# Designing an antibody against Pro-resilin-like 113

The target is Pro-resilin-like 113 from Pleocyemata, possibly a single domain of it: MIAPAAYEYQYGVLDDESGNDFGHEESRNDQATSGRYYVLLPDGRVQTVLYSVNGEEGFVADVSYARRR

The site is a surface of beta strands that mixes hydrophobic and charged side chains and ends in an arginine-rich tail.

The starting binder is an antibody Fv: VH: QVQLQESGPGLVKPSETLSLTCTVSGYSDPLFLFEGWIRQPPGKGLEWIGSILSDESTEYNPSLKTRVTISVDTSKNQFSLKLSSVTAADTAVYYCARVDFYPDESRGRSLTAKYIWGQGTMVTVSS VL: QSALTQPPSASGSPGQSVTISCTGTSSDIRLIDYVSWYQQHPGKAPKLMIYEVSKRPSGVPDRFSGSKSGNTASLTVSGLQAEDEADYYCSSLKGVSTMVFGGGTKLTVL

Modelled complex:
Amino acid sequence: MIAPAAYEYQYGVLDDESGNDFGHEESRNDQATSGRYYVLLPDGRVQTVLYSVNGEEGFVADVSYARRR
Amino acid sequence: QVQLQESGPGLVKPSETLSLTCTVSGYSDPLFLFEGWIRQPPGKGLEWIGSILSDESTEYNPSLKTRVTISVDTSKNQFSLKLSSVTAADTAVYYCARVDFYPDESRGRSLTAKYIWGQGTMVTVSS
Amino acid sequence: QSALTQPPSASGSPGQSVTISCTGTSSDIRLIDYVSWYQQHPGKAPKLMIYEVSKRPSGVPDRFSGSKSGNTASLTVSGLQAEDEADYYCSSLKGVSTMVFGGGTKLTVL
Repeated sequence: MIAPAAYEYQYGVLDDESGNDFGHEESRNDQATSGRYYVLLPDGRVQTVLYSVNGEEGFVADVSYARRR
Repeated sequence: QVQLQESGPGLVKPSETLSLTCTVSGYSDPLFLFEGWIRQPPGKGLEWIGSILSDESTEYNPSLKTRVTISVDTSKNQFSLKLSSVTAADTAVYYCARVDFYPDESRGRSLTAKYIWGQGTMVTVSS
Repeated sequence: QSALTQPPSASGSPGQSVTISCTGTSSDIRLIDYVSWYQQHPGKAPKLMIYEVSKRPSGVPDRFSGSKSGNTASLTVSGLQAEDEADYYCSSLKGVSTMVFGGGTKLTVL
């Protein structure tokens, strides 16, 4: 019998020279995966994505934008 | 720490405009934020009125949208609520609020939210 | 009007545990990690008890805990004490610019 998949991870970058600024966090417990990330876009907006995946509903996401302060 | 304080008249006559100001003090450096207003009629629940973002775009509760204006005065560190054509149903405690979003380095820079509320101010609509 | 559904009341005896539910759509709860719970005593401003589903601000006792499953978020108050008698509101942040509130639950300690 295969054990249910379970994990979490996170990673991010802040690098002034390249202009990269992003962060990502994800976790999974068995068949359900959820996570979120943001990324600073070239036009100065911050894109935030919240997502969830399970077998019945598939991939669902909420995408929103806000101007960096 | 950032602190919020509401100010404005506690009594407003029916059909007039309710006008409140929230003064922001202290400093923070979030990636982005929004500011807004919440109200609570006596004995009732909390109701979001609307928000204003850093680019001054606004989002309003659809039930109030035709009567609400939220604005910011960056030079005074203030944001404001105007609610036109008030009735007794608009009697409530009004709170200003702000949500700051920060990358959390301990969580791979995942965004965390910091919630800041004013103390609330009672506004009564009465002749 | 509230987009999140809470029971209007809940009760328990001192020392017991009580769980208050907060149900919304997938766009209100399932997808949103910015779910919070507020405690409000009469005549006072709401106090943040739980943020990001399950995290406690400094100074909030660990007998307050939060979780979510599907479209339902839950606040559990264990080891009930008389001072826990208050109104409790759930909230979510939608689109990182909009607050949604539940209708509130009056918790009575018997």

HC and LC mark the binder's heavy and light chain residues, and unmarked residues belong to the target. Numbering is sequential along each chain. All structures and binding outcomes here are computed predictions, not measurements. Each variant is built on the best design so far, called the reference, and compared with it.

## The loops across the strands

Problem: Do alanine in place of HC Leu31 and aspartate in place of HC Ser106 bring about stronger predicted binding than that of the starting design?

Solution: No, predicted binding weakens sharply. HC Leu31 rests against Tyr38, Val46 and Arg68, while HC Ser106 only grazes Gln10. Losing the leucine's packing may be costly, but the variant cannot be placed reliably, so its contacts offer no explanation.

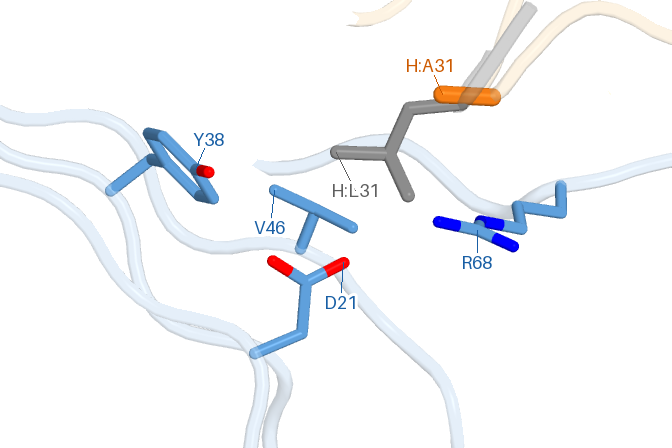
Alanine in place of HC Leu31, with the old side chain gray, the new one orange, and target residues Asp21, Tyr38, Val46 and Arg68 blue. Dashes in these pictures mark polar contacts in a single prediction; the text goes by what most predictions agree on, which may be fewer bonds.

Problem: Does the variant with valine in place of HC Leu111 and histidine in place of LC Arg30 outperform the reference?

Solution: No, it is predicted to underperform. The valine still touches Tyr38 but lacks the leucine's backbone hydrogen bond to Arg36. The histidine meets Leu50, giving up the arginine's salt bridge to Glu57 and hydrogen bond to Ser52. The binder shifts, and either mutation could be responsible.

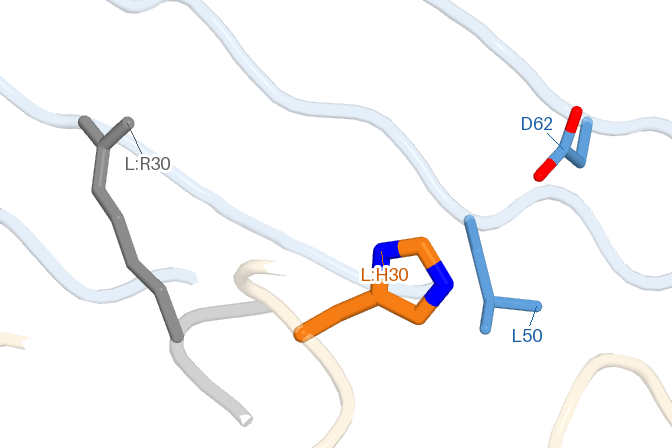
Histidine in place of LC Arg30 near Leu50 and Asp62, with the old binder overlaid on the new pose.

Problem: Is the variant with tryptophan in place of LC Asp33 expected to bind less well than the reference?

Solution: No, it is predicted to bind better and becomes the reference. The aspartate touches only Arg36, whereas tryptophan spreads over Glu25, Ser34, Gly35 and Arg36 and hydrogen-bonds to the Gly35 backbone. Glycine's lack of a side chain probably leaves room for a flat ring.

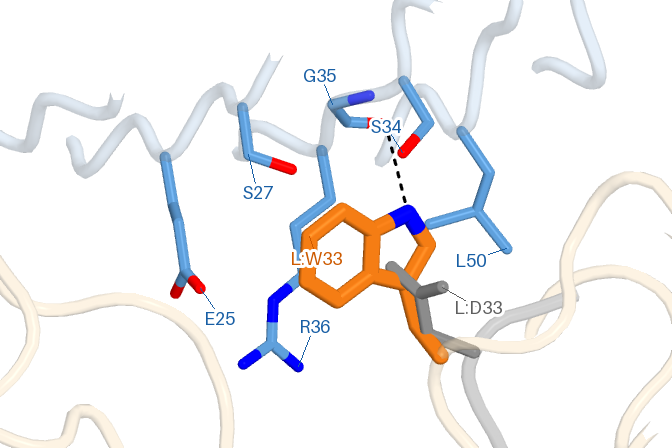
Tryptophan in place of LC Asp33, with Glu25, Ser34, Gly35 and Arg36.

Problem: Would serine in place of HC Pro30, isoleucine in place of both HC Gly108 and HC Arg109, and leucine in place of LC Tyr34 raise or lower predicted binding?

Solution: They are expected to lower it greatly. HC Arg109 lies along Gly12, Val13 and Leu14, forms a salt bridge with Asp21 and hydrogen-bonds to Tyr38; its replacement reaches only Gln10. Also lost are HC Pro30's packing against Arg69 and hydrogen bonds from the HC Gly108 backbone to His24 and from LC Tyr34 to Arg36. The binder moves, and no single cause can be isolated.

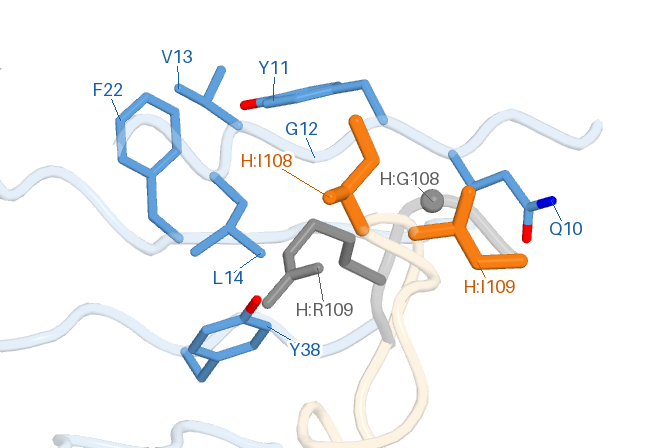
Isoleucines in place of HC Arg109 and HC Gly108, with Gln10, Gly12, Val13, Leu14 and Tyr38.

## The arginine tail

Problem: Do aspartate in place of HC Leu33 and threonine in place of HC Ser106 strengthen or weaken the predicted complex?

Solution: They strengthen the modelled complex, and both are kept. Where leucine merely leans on Arg69, aspartate forms a salt bridge. HC Thr106 turns a glancing contact with Gln10 into a backbone hydrogen bond. An acid plausibly suits the positive tail, though either mutation may supply the gain.

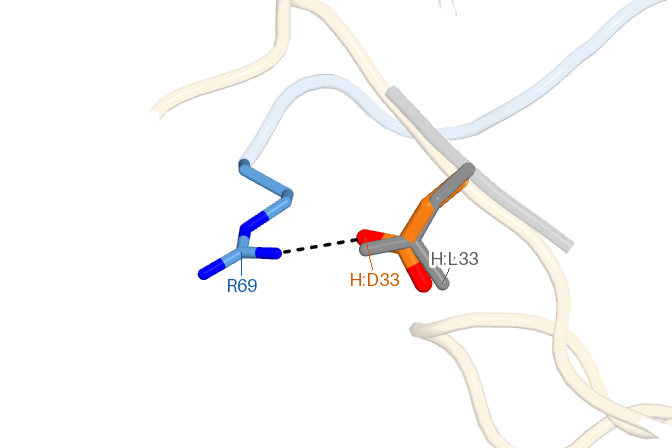
Aspartate in place of HC Leu33, with Arg69.

Problem: Does stronger predicted binding result from serine in place of HC Phe34, glutamine in place of HC Asp55, tryptophan in place of LC Ile32 and methionine in place of LC Val35?

Solution: Yes, predicted binding is stronger, and all four carry forward. None of the new residues touches the target steadily, and the contacts of HC Asp55 with Arg67 and LC Ile32 with Ser34 disappear. The benefit may be indirect, since HC Phe32 now reaches Thr48 and HC Ser54 settles against Ala66 and Arg67.

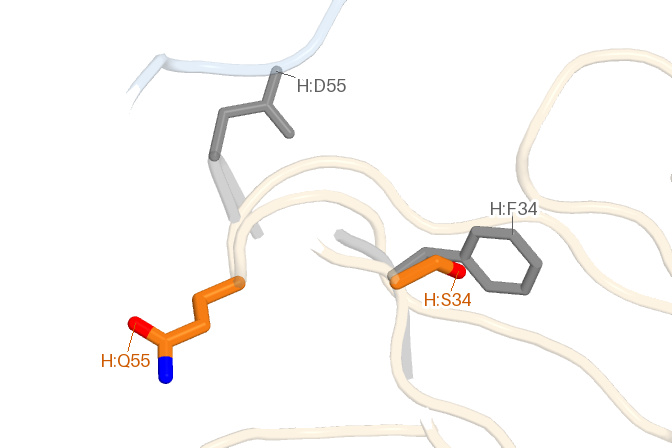
Glutamine in place of HC Asp55 and serine in place of HC Phe34, with the old binder overlaid on the new pose and no target residue close enough to draw.

## CDR-H3 and CDR-L1 on the strands

Problem: Does the variant with tryptophan in place of HC Arg109 outperform the reference?

Solution: No, it underperforms in the prediction. The ring lies against Gln10, Tyr11 and Glu25, and its backbone hydrogen-bonds to that of His24. This apparently fails to repay the arginine's lost bonds to Asp21 and Tyr38 and its packing along Gly12 to Leu14.

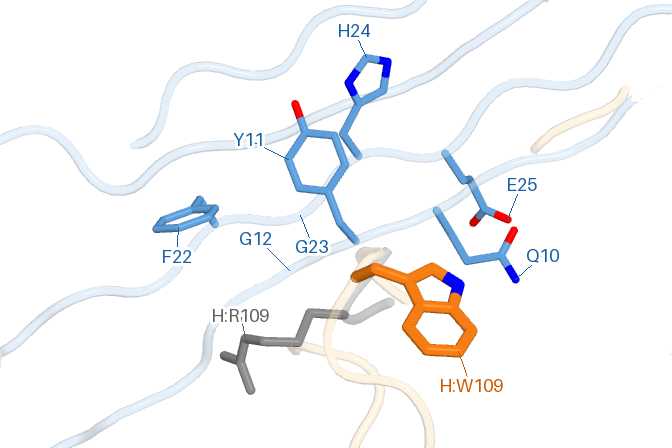
Tryptophan in place of HC Arg109, with Gln10, Tyr11, His24 and Glu25.

Problem: Is the variant with tyrosine in place of HC Arg109 expected to bind less well than the reference?

Solution: Yes, it is predicted to bind less well. Tyrosine makes the same contacts as tryptophan. Despite its hydroxyl, it restores neither the Tyr38 hydrogen bond nor the link to Asp21.

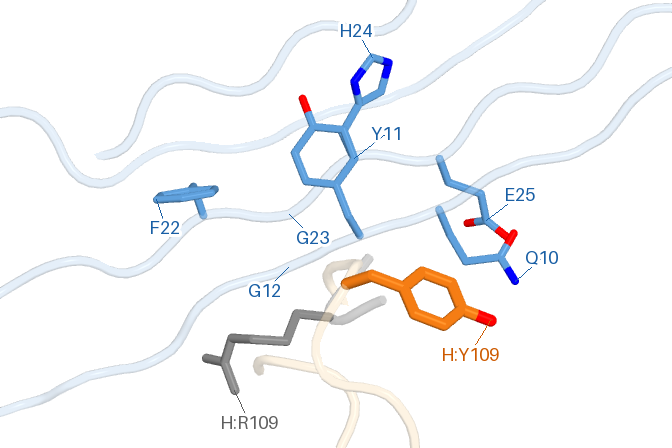
Tyrosine in place of HC Arg109, with Gln10, Tyr11, His24 and Glu25.

Problem: Would phenylalanine in place of LC Trp33 raise or lower predicted binding?

Solution: Neither; expected binding is about the same, and tryptophan stays. In this reference, tryptophan covers Glu25, Glu26 and Ser34 to Arg36, and hydrogen-bonds to Ser34. Phenylalanine keeps the Ser34 to Arg36 stretch and adds Leu50, suggesting that a ring matters more than the hydrogen bond.

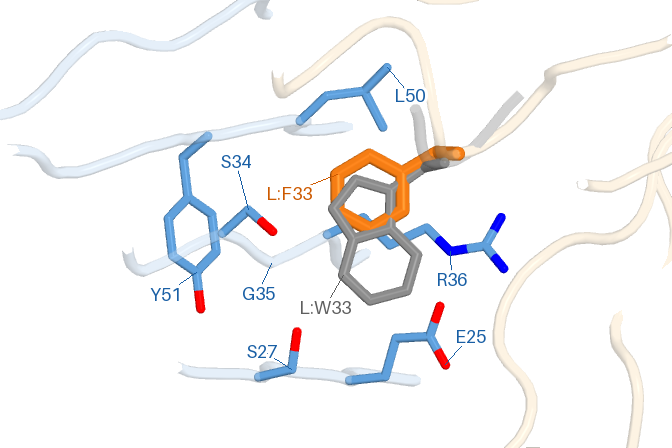
Phenylalanine in place of LC Trp33, with Ser34, Gly35, Arg36 and Leu50.

Problem: Do serine in place of HC Arg107, glycine in place of HC Ser110, valine in place of HC Leu111 and tyrosine in place of LC Ile29 strengthen or weaken the predicted complex?

Solution: They weaken the modelled complex severely. Glu25 loses its salt bridge with HC Arg107 and its hydrogen bond with HC Ser110. Of LC Ile29's contacts with Ala32, Ser34, Ser52 and Asn54, tyrosine retains only Ala32, while the valine preserves the leucine's contacts. The losses may add up.

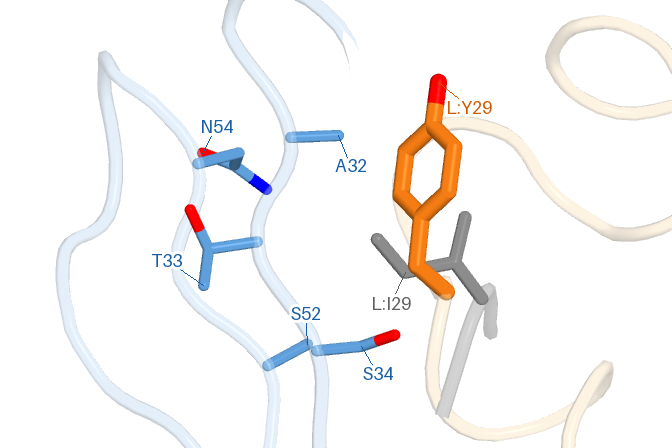
Tyrosine in place of LC Ile29, with Ala32, Ser34, Ser52 and Asn54.

Problem: Does methionine in place of HC Arg109 bring about stronger predicted binding?

Solution: No, predicted binding weakens greatly. Methionine only brushes Gly23 and Tyr38. Though long and flexible, it lacks both arginine's charged tip and the substitute contacts the rings find, which may explain the larger drop.

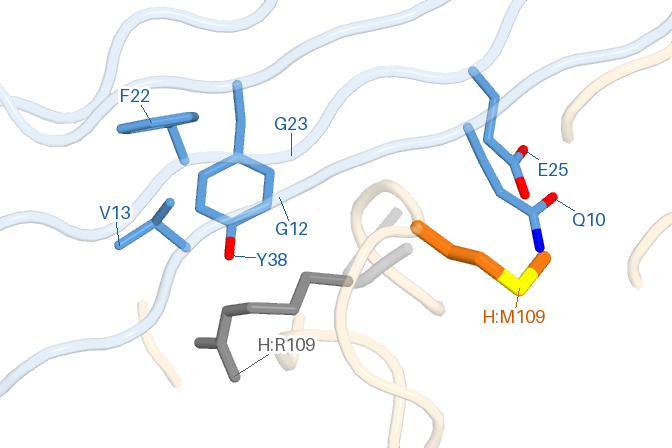
Methionine in place of HC Arg109, with Gly12, Val13, Gly23 and Tyr38.

Problem: Does the variant with valine in place of LC Trp33 outperform the reference?

Solution: No, it is predicted to underperform. Like the original aspartate, valine touches only Arg36. Hydrophobicity alone seems insufficient here without the breadth of a ring.

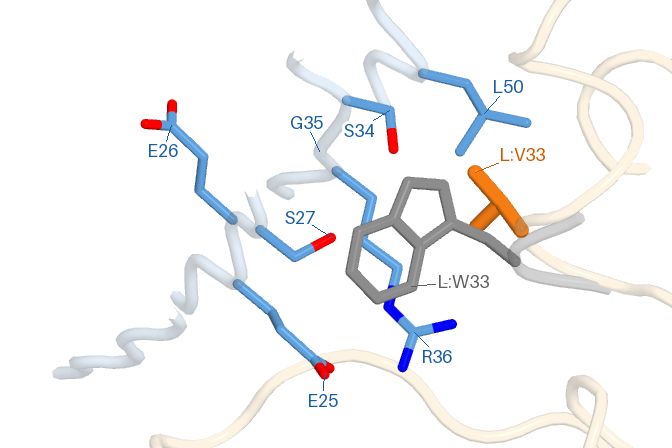
Valine in place of LC Trp33, with Glu25, Ser34, Gly35 and Arg36.

## Around Arg67, Arg69 and Glu25

Problem: Is the variant with glycine in place of HC Ser54 expected to bind less well than the reference?

Solution: No, it is predicted to bind about as well, and serine stays. Serine sits against Ala66 and Arg67 and hydrogen-bonds to the Arg67 backbone. Glycine hardly reaches either, so these contacts appear dispensable.

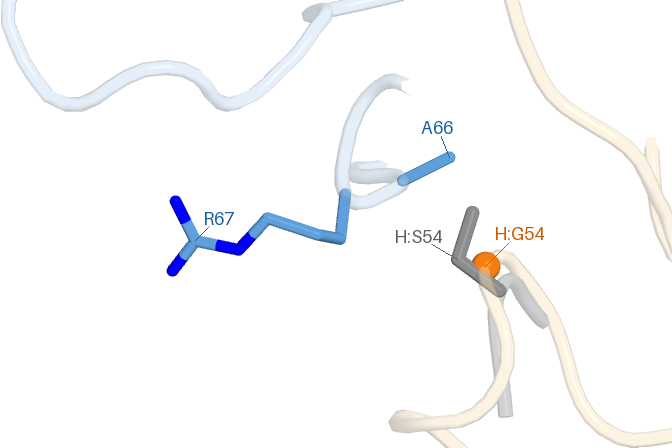
Glycine in place of HC Ser54, with Ala66 and Arg67.

Problem: Would aspartate in place of HC Ser28, tyrosine in place of HC Arg98, asparagine in place of HC Arg107 and threonine in place of LC Val96 raise or lower predicted binding?

Solution: They are expected to lower it sharply. Like-charge pairings of HC Arg98 with Arg69 and HC Arg107 with Arg36 vanish, but so do the Glu25 salt bridge and LC Val96's contact with Thr48. HC Asp28 finds no steady partner. The binder shifts and HC Leu31 leaves Tyr38 and Val46, so the losses seem to outweigh any relief from repulsion.

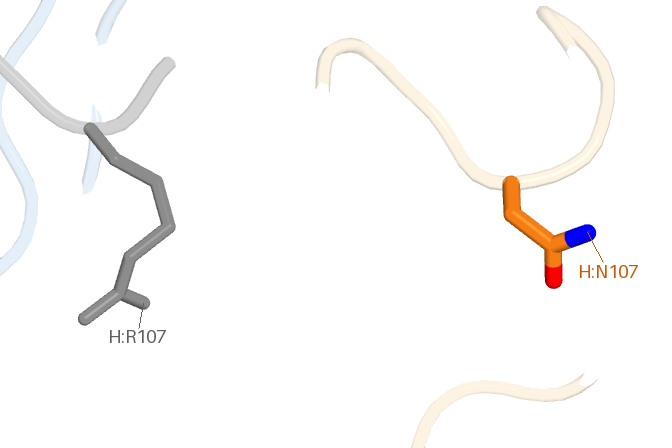
Asparagine in place of HC Arg107, with the old binder overlaid on the new pose and no target residue close enough to draw.

Problem: Do glutamate in place of HC Arg98, asparagine in place of HC Thr106, tyrosine in place of HC Ser110 and glutamine in place of LC Ser26 strengthen or weaken the predicted complex?

Solution: They greatly weaken the modelled complex. The glutamate forms no bridge to Arg69, and the asparagine makes no lasting contact. Hydrogen bonds from HC Ser110 to Glu25 and from the LC Ser26 backbone to Asn54 are lost, and HC Leu31 again leaves Tyr38 and Val46 as the binder moves. Tyrosine's bulk is one possible cause.

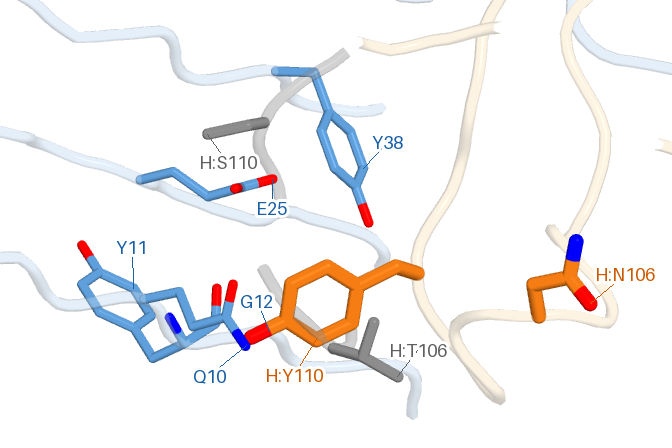
Tyrosine in place of HC Ser110 and asparagine in place of HC Thr106 near Gln10, Glu25 and Tyr38, with the old binder overlaid on the new pose.

Problem: Do glycine in place of HC Glu56 and aspartate in place of HC Ser110 bring about stronger predicted binding?

Solution: No, predicted binding is far weaker. Glycine removes a salt bridge to Arg67. Aspartate gains one with Arg36 but puts a negative charge beside Glu25, the serine's hydrogen-bond partner. The repulsion, the lost bridge or both may be responsible.

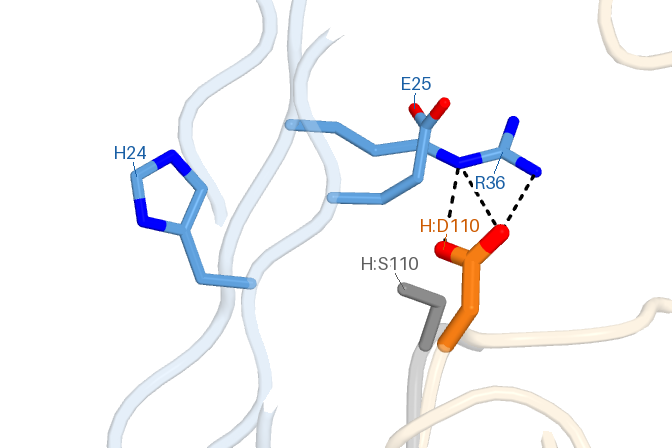
Aspartate in place of HC Ser110, with His24, Glu25 and Arg36.

## The whole interface

The best design carries HC Asp33, HC Ser34, HC Gln55, HC Thr106, LC Trp32, LC Trp33 and LC Met35. Its interface is modelled with confidence, and it is predicted to bind far better than the starting design.

Its sequence is: VH: QVQLQESGPGLVKPSETLSLTCTVSGYSDPLFDSEGWIRQPPGKGLEWIGSILSQESTEYNPSLKTRVTISVDTSKNQFSLKLSSVTAADTAVYYCARVDFYPDETRGRSLTAKYIWGQGTMVTVSS VL: QSALTQPPSASGSPGQSVTISCTGTSSDIRLWWYMSWYQQHPGKAPKLMIYEVSKRPSGVPDRFSGSKSGNTASLTVSGLQAEDEADYYCSSLKGVSTMVFGGGTKLTVL

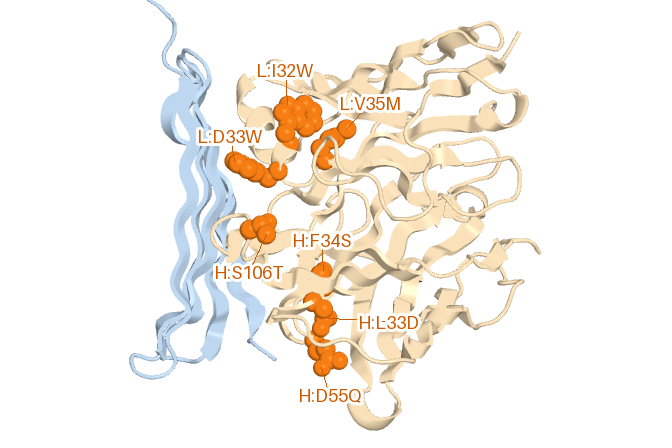
The final complex, with the target pale blue, the binder pale orange and side chains that differ from the start as orange spheres.

The predictions most clearly favor an aromatic ring at LC position 33, lying over Ser34 to Arg36, and arginine at HC position 109, reaching Asp21 and Tyr38. On the less direct evidence of combined mutations, they favor acids at HC positions 33 and 56 facing Arg69 and Arg67, with HC Arg107 and a small, neutral HC Ser110 engaging Glu25. Hydrophobic packing by HC Leu31, LC Ile29 and LC Val96 also appears worth keeping.

They disfavor uncharged replacements for HC Arg109 and short side chains at LC position 33. More tentatively, they argue against bulk or negative charge at HC position 110, and against removing a like-charge pairing at the cost of a salt bridge.